Antibody variants against the BRCT domain of a DNA ligase

An aspartate at the head of three consecutive acidic residues marks this site on the BRCT domain of DNA ligase from Salinispora tropica. The binder was an antibody Fv. All structures and outcomes below came from computational predictions assessed at the interface, and none was measured.

Target sequence: QGPRPLEGVTVVVTGTLAGYSRDQAAEAIQSRGGKVTGSVSKKTAFVVVGDNPGTKAEKAAGLKVPVLDEEGFQVLLDAGPEAARAVARV

Starting antibody: VH: QVQLVQSGAEVKKPGASVKVSCKASGYTFTILFMHWVRQAPGQGLEWMGYIHPGTGTISYHQNFKDRVTMTRDTSISTAYMELSRLRSDDTAVYYCARLSISITLPNSPAIWGQGTTVTVSS VL: DIVMSQSPSSLSASVGDRVTITCKSSQSLSWNFLGKKKLAWYQQKPGKSPKLLIYWVDERASGVPDRFSGSGSGTDFTLTISSLQPEDFATYYCQQQSKVYTFGQGTKLEIK

Here is the predicted structure of the unmutated complex.
């Protein structure tokens, strides 16, 4: 088991990412100790928005959950949640 | 400074292949898609495809998918585009580019390489 | 593919003129966040690489003068240059990044 830089971090991925399949995105998050859920809640640390994201992006805005595009998702994976929070959008 | 520096001009005969390189500097190569776009003389911009350097994921425009191969070498921050079975109408300037405009990476604007002229003639 | 149709194909104008270039997408741009769509405008001068002007329909890239603005709704998008300057004579392209990446055919802006 490697480092767990995303321990305690819950992520929703909505829409389609160009560089990650749904399974690849989940594995990238989970292998770092994070959780992937299907619904946005106040416990969600980040919502990652891809192409055609549906209503989950609007819910993230309403709950003031930080939003990342795919480039910001890569920051989350590579540099951790504090770096990602610094670049995320409300 | 963020730069994309491409390999030099090439002259090829019909039926040959060309491989254009694009060396990135000034940013983390693996986090941003690298796109390839070409422009025939006097014509508009034509998107060919992209590669995600971190995952190796590719997407090719259907007009090129049978002839194009996009690769990268992360150890030297370089992307490559190879186009095979060249025809005279493949004569163009070929660009590598970061086209994605990220709201989460505001210091990573769209940047284009200088272009590589490929001339296909008998 | 989403086809991006620009009009006009070419345009002659004088310094100081207000210029409008339009771009229509053949279908709705599916990537959408808080009303933002992945629609960009580029400027290209002869012999040079394209330069980003506008992204997300209406946001100016860093260093782009105020006279450049973008707008749009539905499938119709517009680039406006409020007071044309000598350095603005170029070809302009719109581009969608919502489903694959497609460019408009370009609008050549020439000095009158």
């Amino acid at each position: 088991q490697g480092p767990r830089p995303l321990e305690g971090v819950t992520v929703v991925v909505t829409g389609t990412l160009a560089g990650y399949s749904r399974d690849q995105a989940a594995e990238a998050i989970q292998s770092r100790g994070g959780k992937v859920t299907g619904s946005v809640s106040k416990k969600t640390a980040f919502v990652v928005v891809g192409d055609n994201p549906g209503t989950k992006a609007e819910k993230a805005a309403g709950l003031k959950v930080p939003v990342l595009d795919e480039e910001g998702f890569q920051v989350l994976l590579d540099a951790g949640p504090e770096a990602a929070r610094a670049v995320a959008r409300v | 400074q963020v730069q994309l520096v491409q390999s030099g001009a090439e002259v090829k005969k019909p039926g040959a292949s060309v491989k254009v390189s694009c060396k990135a500097s000034g940013y983390t190569f693996t986090i941003l898609f690298m796109h390839w776009v070409r422009q025939a003389p006097g014509q508009g911009l034509e998107w060919m495809g992209y590669i995600h350097p971190g995952t190796g994921t590719i997407s090719y425009h259907q007009n090129f998918k049978d002839r194009v191969t996009m690769t990268r070498d992360t150890s030297i921050s370089t992307a490559y585009m190879e186009l095979s079975r060249l025809r005279s109408d493949d004569t163009a300037v070929y660009y590598c580019a970061r086209l994605s405009i990220s709201i989460t990476l505001p210091n990573s604007p769209a940047i284009w390489g200088q272009g590589t002229t490929v001339t296909v003639s008998s | 593919d989403i086809v991006m149709s620009q009009s006009p194909s070419s345009l002659s104008a004088s310094v100081g003129d207000r210029v409008t270039i339009t771009c229509k997408s053949s279908q709705s741009l599916s990537w959408n966040f808080l009303g933002k769509k992945k629609l960009a405008w580029y400027q290209q001068k002869p012999g040079k690489s394209p330069k980003l002007l506008i992204y997300w329909v209406d946001e100016r890239a860093s260093g782009v003068p105020d006279r450049f603005s973008g707008s749009g709704s539905g499938t119709d998008f517009t680039l406006t240059i409020s007071s044309l300057q000598p350095e603005d004579f170029a070809t302009y392209y719109c581009q969608q990044q919502s489903k694959v990446y497609t460019f408009g055919q370009g609008t050549k802006l020439e000095i009158k």

Antibody residues carry H: for the heavy chain or L: for the light chain, and target residues have no prefix. Numbering is sequential along each chain and follows no antibody scheme.

At the start, the heavy chain's third binding loop, CDR-H3, met that aspartate, D69, and nearby E71. CDR-H1 lay against the helix bearing E70, E71 and Q74, CDR-H2 against the loop from A18 to Y20, and the light chain around D51. Each trial was compared with the parent sequence, meaning the best design up to that point.

Trial 1. H:F33N/H:T57W was predicted to be tolerated, and the parent sequence stayed. In CDR-H1, asparagine gave up the phenylalanine's contacts with A18, G19 and E70. In CDR-H2, tryptophan hydrogen-bonded to the backbone of A18 instead of G19 and lay against A18, G19 and Q24. A gain may have offset a loss, but neither swap was tested alone.

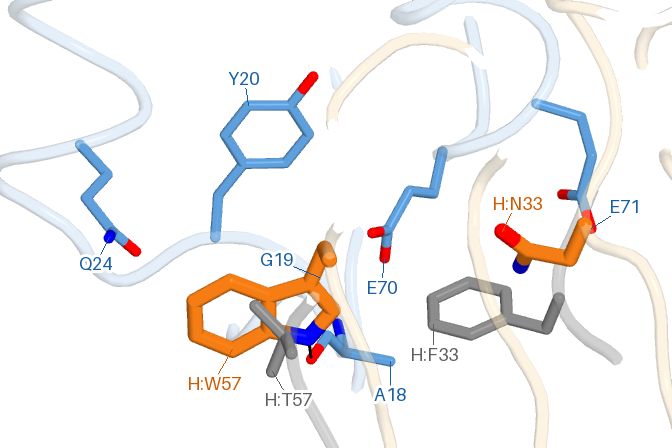
H:F33N/H:T57W near A18, G19, Q24 and E70, with old side chains gray, new ones orange and target residues blue. These views use one predicted model apiece and draw its polar contacts as dashes; the text follows the consensus of the predictions, so the two can differ.

Trial 2. H:L32Y was predicted to strengthen binding greatly and was carried forward. This CDR-H1 position rested against E71 both before and after. Elsewhere, H:I31 reached V75, and the backbone of H:I31's distant light-chain counterpart in the interface, L:K99, bonded to D51. The broader ring may have seated the loop better, although its own contacts did not explain so large a gain.

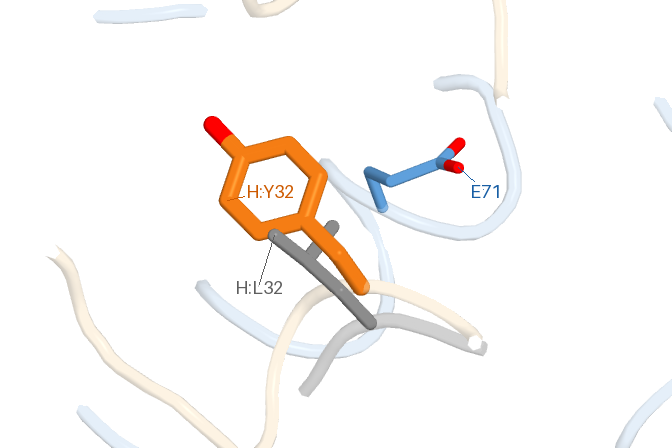
H:L32Y beside target residue E71.

Trial 3. H:T104L was predicted to weaken binding. In CDR-H3, threonine had hydrogen-bonded to D69 and the G72 backbone while touching L68 and V87. Leucine, which has no hydroxyl, only leaned on L68 and D69. A new salt bridge from L:K38 to D69 apparently could not replace the lost bonds.

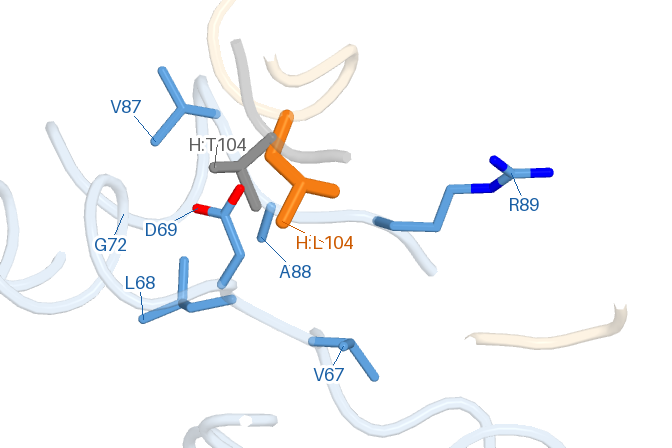
H:T104L with L68, D69, G72 and V87.

Trial 4. The CDR-L1 pair L:S30R/L:W31R was predicted to be damaging. L:R30 replaced serine's hydrogen bond to D51 with a salt bridge, while L:R31 bonded to N52 through its backbone and lost tryptophan's contacts with G50 and D51. Opposite charges were thus not enough here, though the cost could not be assigned to either swap.

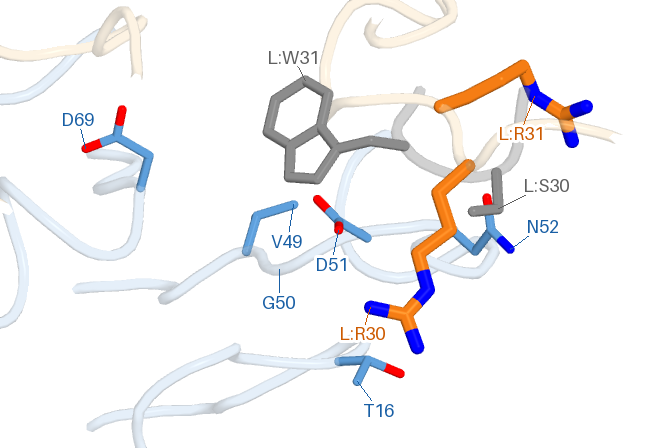
L:S30R/L:W31R around G50, D51 and N52.

Trial 5. H:T57I was predicted to weaken binding sharply. Isoleucine still touched G19 but could not make threonine's hydrogen bond to its backbone, and H:H52 lost hold of Q74. Since both side chains branch at the same carbon, the missing hydroxyl was the likeliest cause.

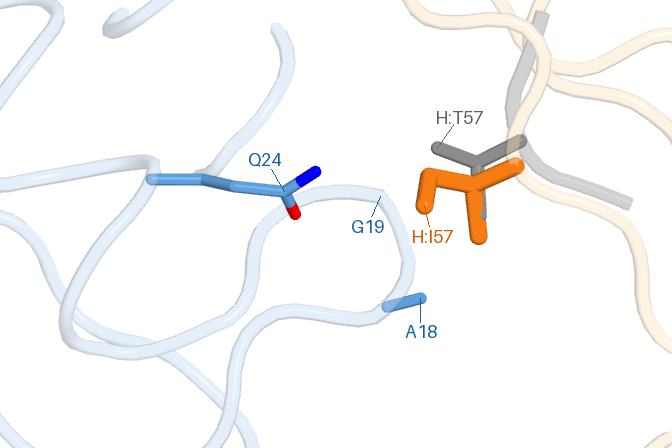
H:T57I next to A18, G19 and Q24.

Trial 6. H:I103R/H:L105Q was predicted to be severely damaging. In CDR-H3, H:I103 had lain against D69 and bonded to it through the backbone, while H:L105 had touched E71 and V87. Neither replacement kept a lasting contact, and the antibody shifted on the target. Together, the two hydrophobic side chains may have helped hold the loop in place.

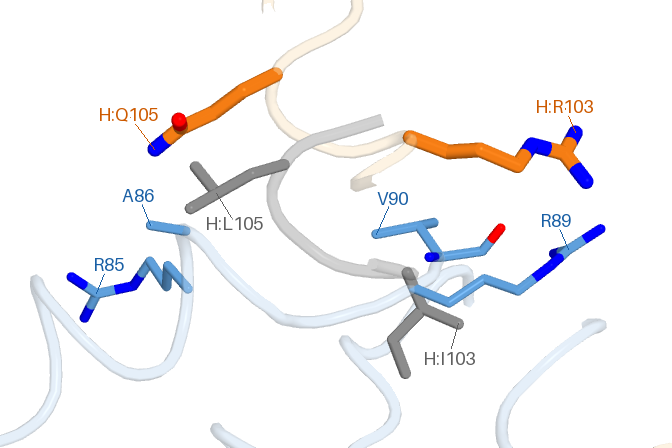
H:I103R/H:L105Q near R85, A86, R89 and V90, with the old binder laid onto the new pose.

Trial 7. H:T104I was predicted to weaken binding. Isoleucine left the threonine's place among L68, D69, G72 and V87 and touched R89 instead. As with leucine, the hydrogen bonds disappeared, suggesting that a branched shape was no substitute for a hydroxyl.

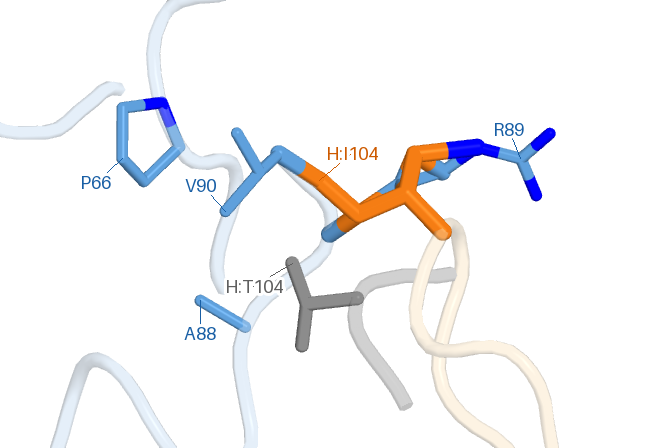
H:T104I near P66, A88, R89 and V90, with the old binder superimposed on the new pose.

Trial 8. H:Y50R was predicted to be tolerated but was not adopted. Both side chains only grazed A18 from CDR-H2, which may explain why so different a residue mattered so little. Some packing by H:I31 and H:L105 was lost without a clear penalty.

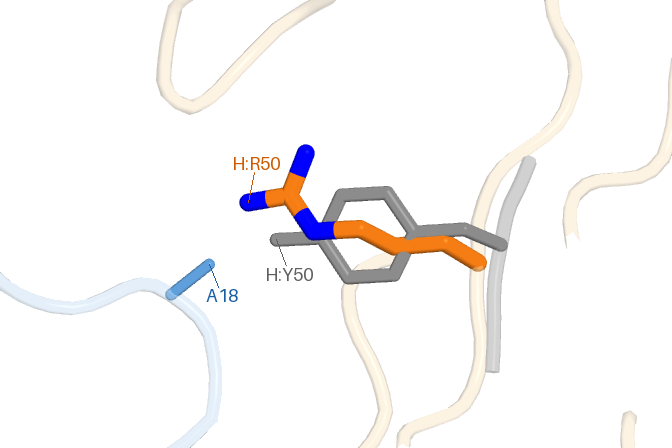
H:Y50R beside A18.

Trial 9. H:Y32L/H:T104I was predicted to be damaging. The restored leucine still met E71. This time H:I104 sat against E71, G72 and V87, but again lacked threonine's hydrogen bonds, and H:L105 lost E71 and V87. The result agreed with trials 2 and 7, which had separately favored tyrosine and threonine.

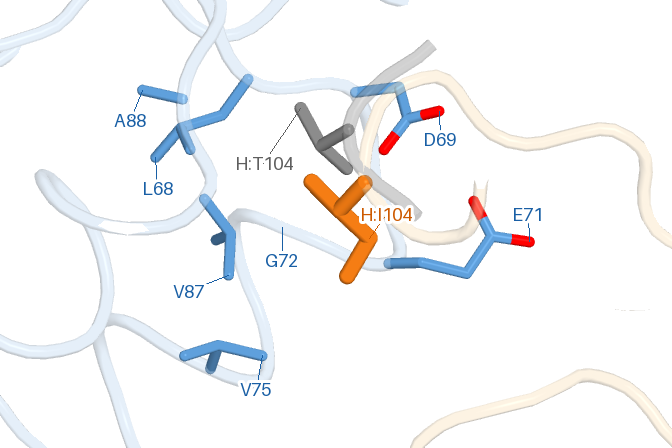
H:T104I among D69, E71, G72 and V87.

Trial 10. H:F33Y was predicted to weaken binding. Tyrosine gained hydrogen bonds to E70 and Q74 on the helix but gave up phenylalanine's packing against A18 and G19, while H:I31 lost E71 and V75. New polar bonds must repay the cost of shedding water, and these seemingly did not also cover the lost packing.

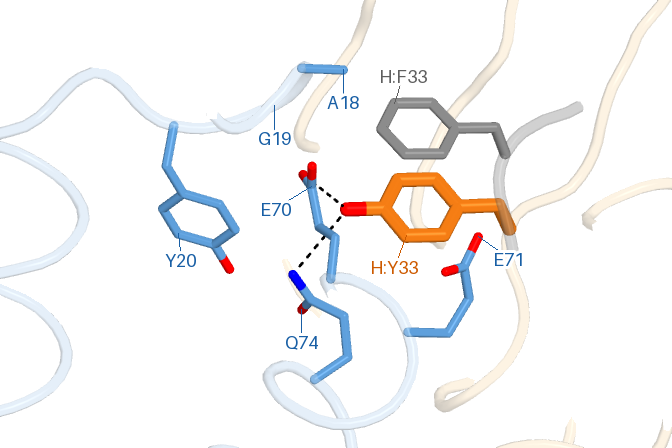
H:F33Y with A18, G19, E70, E71 and Q74.

Trial 11. H:I31Q/L:K99H was predicted to be highly damaging. Isoleucine had spanned E71, Q74 and V75 on the helix, whereas glutamine touched only Q74. In CDR-L3, histidine merely brushed D51, where the lysine's backbone had made a hydrogen bond. Either loss could have contributed.

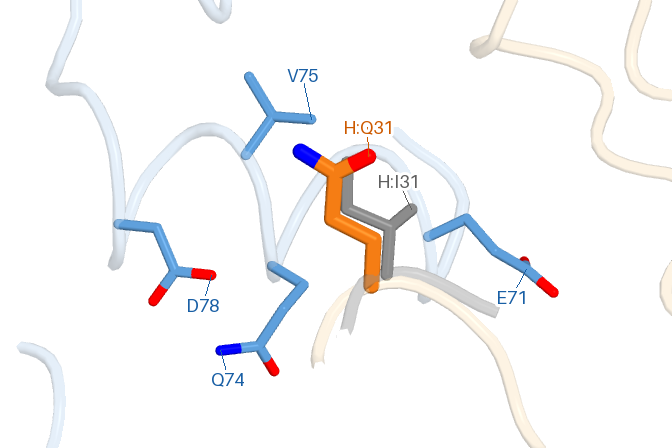
H:I31Q facing E71, Q74, V75 and D78.

Trial 12. H:I103K was predicted to weaken binding. Lysine formed no salt bridge with D69 and only skimmed it and R89. Isoleucine's packing and backbone bond were lost, and neighboring H:T104 lost its bond to G72. The positive charge of R89 may have made this spot less welcoming to lysine than D69 alone would suggest.

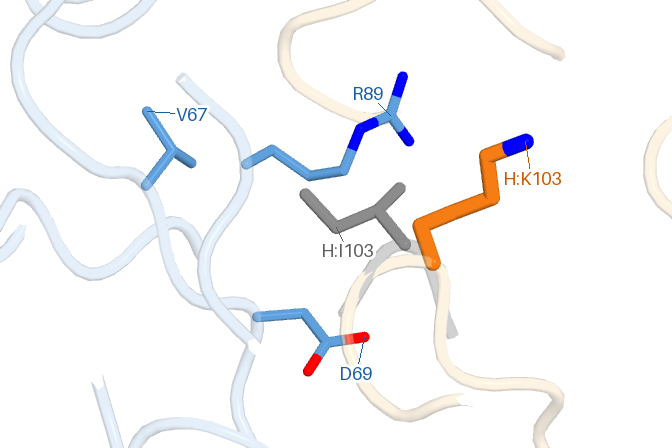
H:I103K near V67, D69 and R89.

Trial 13. H:T57N was predicted to be advantageous and joined H:L32Y in the parent sequence. Asparagine preserved the hydrogen bond to the G19 backbone and added another to Q24. An amide can both donate and accept hydrogen bonds, and here it seemed well placed to link the target's loop and adjacent helix.

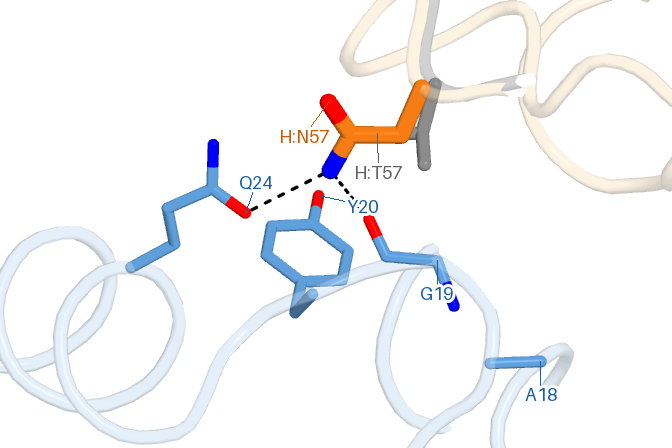
H:T57N with A18, G19, Y20 and Q24.

Trial 14. H:I31E was predicted to weaken binding greatly. Glutamate hardly engaged E71, Q74 or V75, all of which isoleucine had covered. The swap probably cost nonpolar packing while also bringing a negative charge toward a helix that carries E71 and D78.

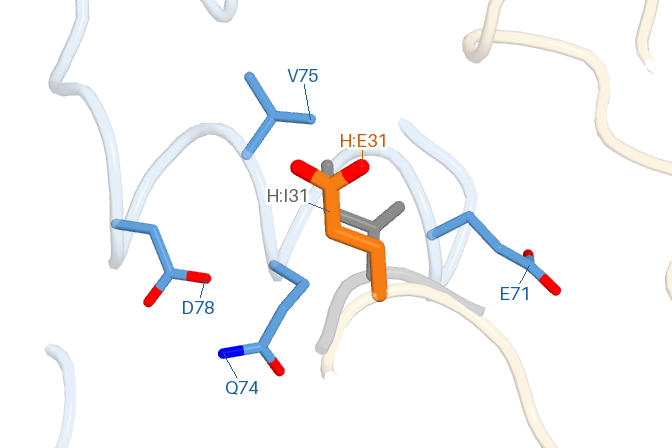
H:I31E alongside E71, Q74, V75 and D78.

Trial 15. L:S98R, in CDR-L3, was predicted to be tolerated, leaving the parent sequence unchanged. Arginine formed a salt bridge with D51, which serine had scarcely reached. However, L:S30 lost its hydrogen bond to the same aspartate, so the swap may largely have exchanged one partner for another.

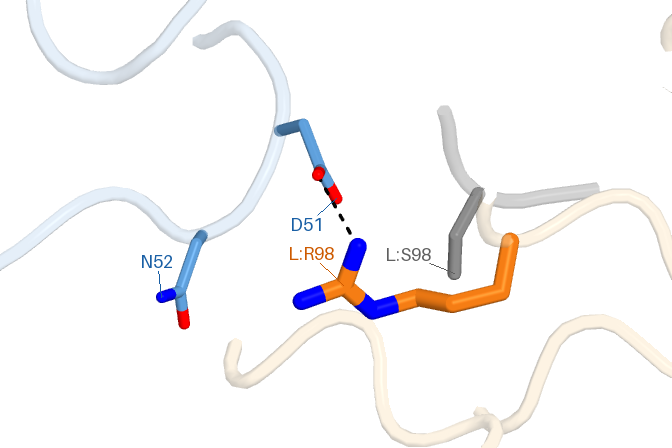
L:S98R near D51 and N52.

Trial 16. H:I103V was predicted to leave binding about the same and was not kept. Valine retained the backbone bond to D69, while its side chain rested on R89 instead. Unlike lysine or arginine, a smaller branched hydrophobic residue seemed able to keep the backbone in position.

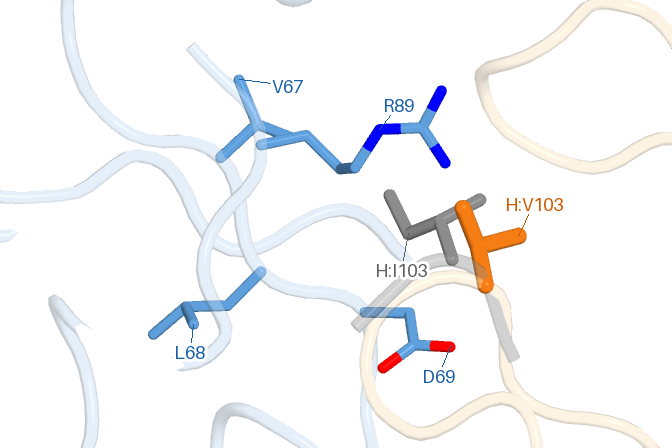
H:I103V with V67, L68, D69 and R89.

Trial 17. H:T55N/H:P109K was predicted to strengthen binding, and both swaps were carried forward. In CDR-H2, asparagine bonded to the G19 backbone and touched Y20, just as threonine had. In CDR-H3, neither proline nor lysine held any lasting contact with the target. That loop gained a bond from the H:I103 backbone to R89, although H:T104 lost G72 and V87. Removing proline may have let the loop resettle, but the contacts did not reveal which swap helped.

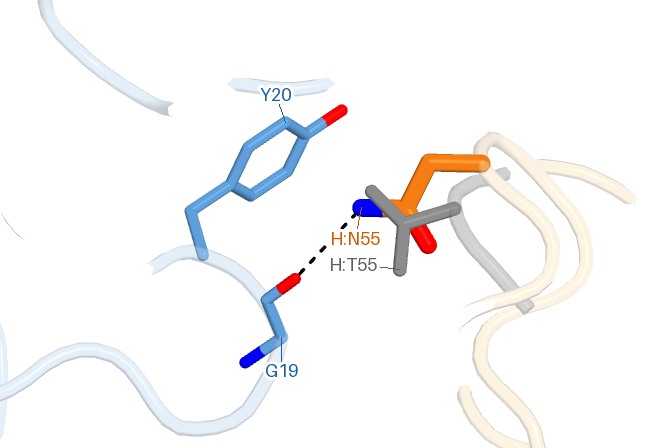
H:T55N beside G19 and Y20.

Trial 18. H:N57Q was predicted to be severely damaging. Glutamine touched G19 but lost asparagine's hydrogen bonds to the G19 backbone and Q24. It offers the same amide on a chain one carbon longer, which probably put that group out of register with its partners.

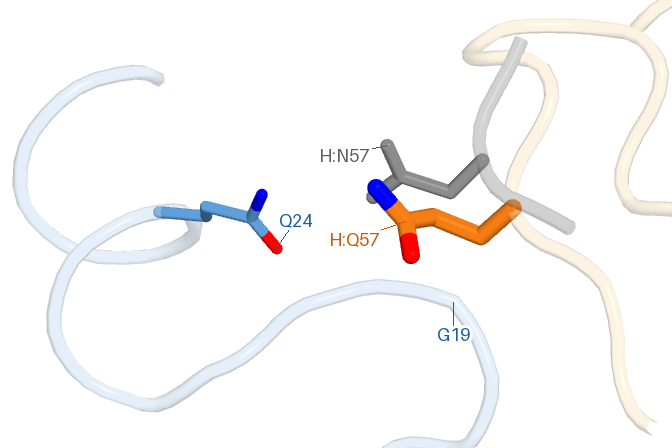
H:N57Q next to G19 and Q24.

The best design overall came from trial 17. It carried H:L32Y/H:T55N/H:T57N/H:P109K with an unchanged light chain, and it was predicted to bind far more strongly than the start, with a confidently modelled interface.

Final antibody: VH: QVQLVQSGAEVKKPGASVKVSCKASGYTFTIYFMHWVRQAPGQGLEWMGYIHPGNGNISYHQNFKDRVTMTRDTSISTAYMELSRLRSDDTAVYYCARLSISITLPNSKAIWGQGTTVTVSS VL: DIVMSQSPSSLSASVGDRVTITCKSSQSLSWNFLGKKKLAWYQQKPGKSPKLLIYWVDERASGVPDRFSGSGSGTDFTLTISSLQPEDFATYYCQQQSKVYTFGQGTKLEIK

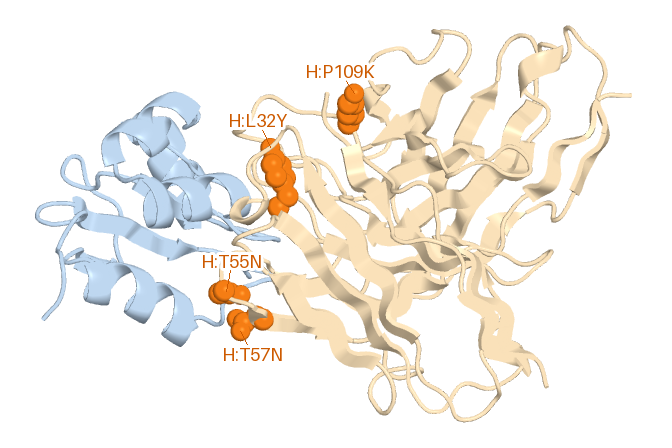
The final complex, with the target pale blue, the binder pale orange and side chains that differ from the start as orange spheres.

Along the target's acidic helix, the predictions favored hydrophobic and aromatic packing: isoleucine at H:31 across E71, Q74 and V75, tyrosine at H:32 against E71, and phenylalanine at H:33 between E70 and the A18 loop. Around D69, they favored the hydroxyl of H:T104 beside isoleucine or valine at H:103. Leucine at H:105 added packing, though it was never changed alone.

At the backbone of A18 and G19, the predictions favored a well-placed hydrogen bond, best supplied by asparagine at H:57, which also reached Q24. H:N55 and H:K109 were supported only as a pair. The light chain covered D51 and N52, and none of the trials that changed it improved predicted binding.

The predictions argued against glutamate at H:31, tyrosine at H:33, isoleucine or glutamine at H:57, lysine at H:103, and leucine or isoleucine at H:104. Although the site is acidic, no trial that put a new positive charge at a contact position came out ahead, so a side chain's fit appeared to matter more than opposite charge.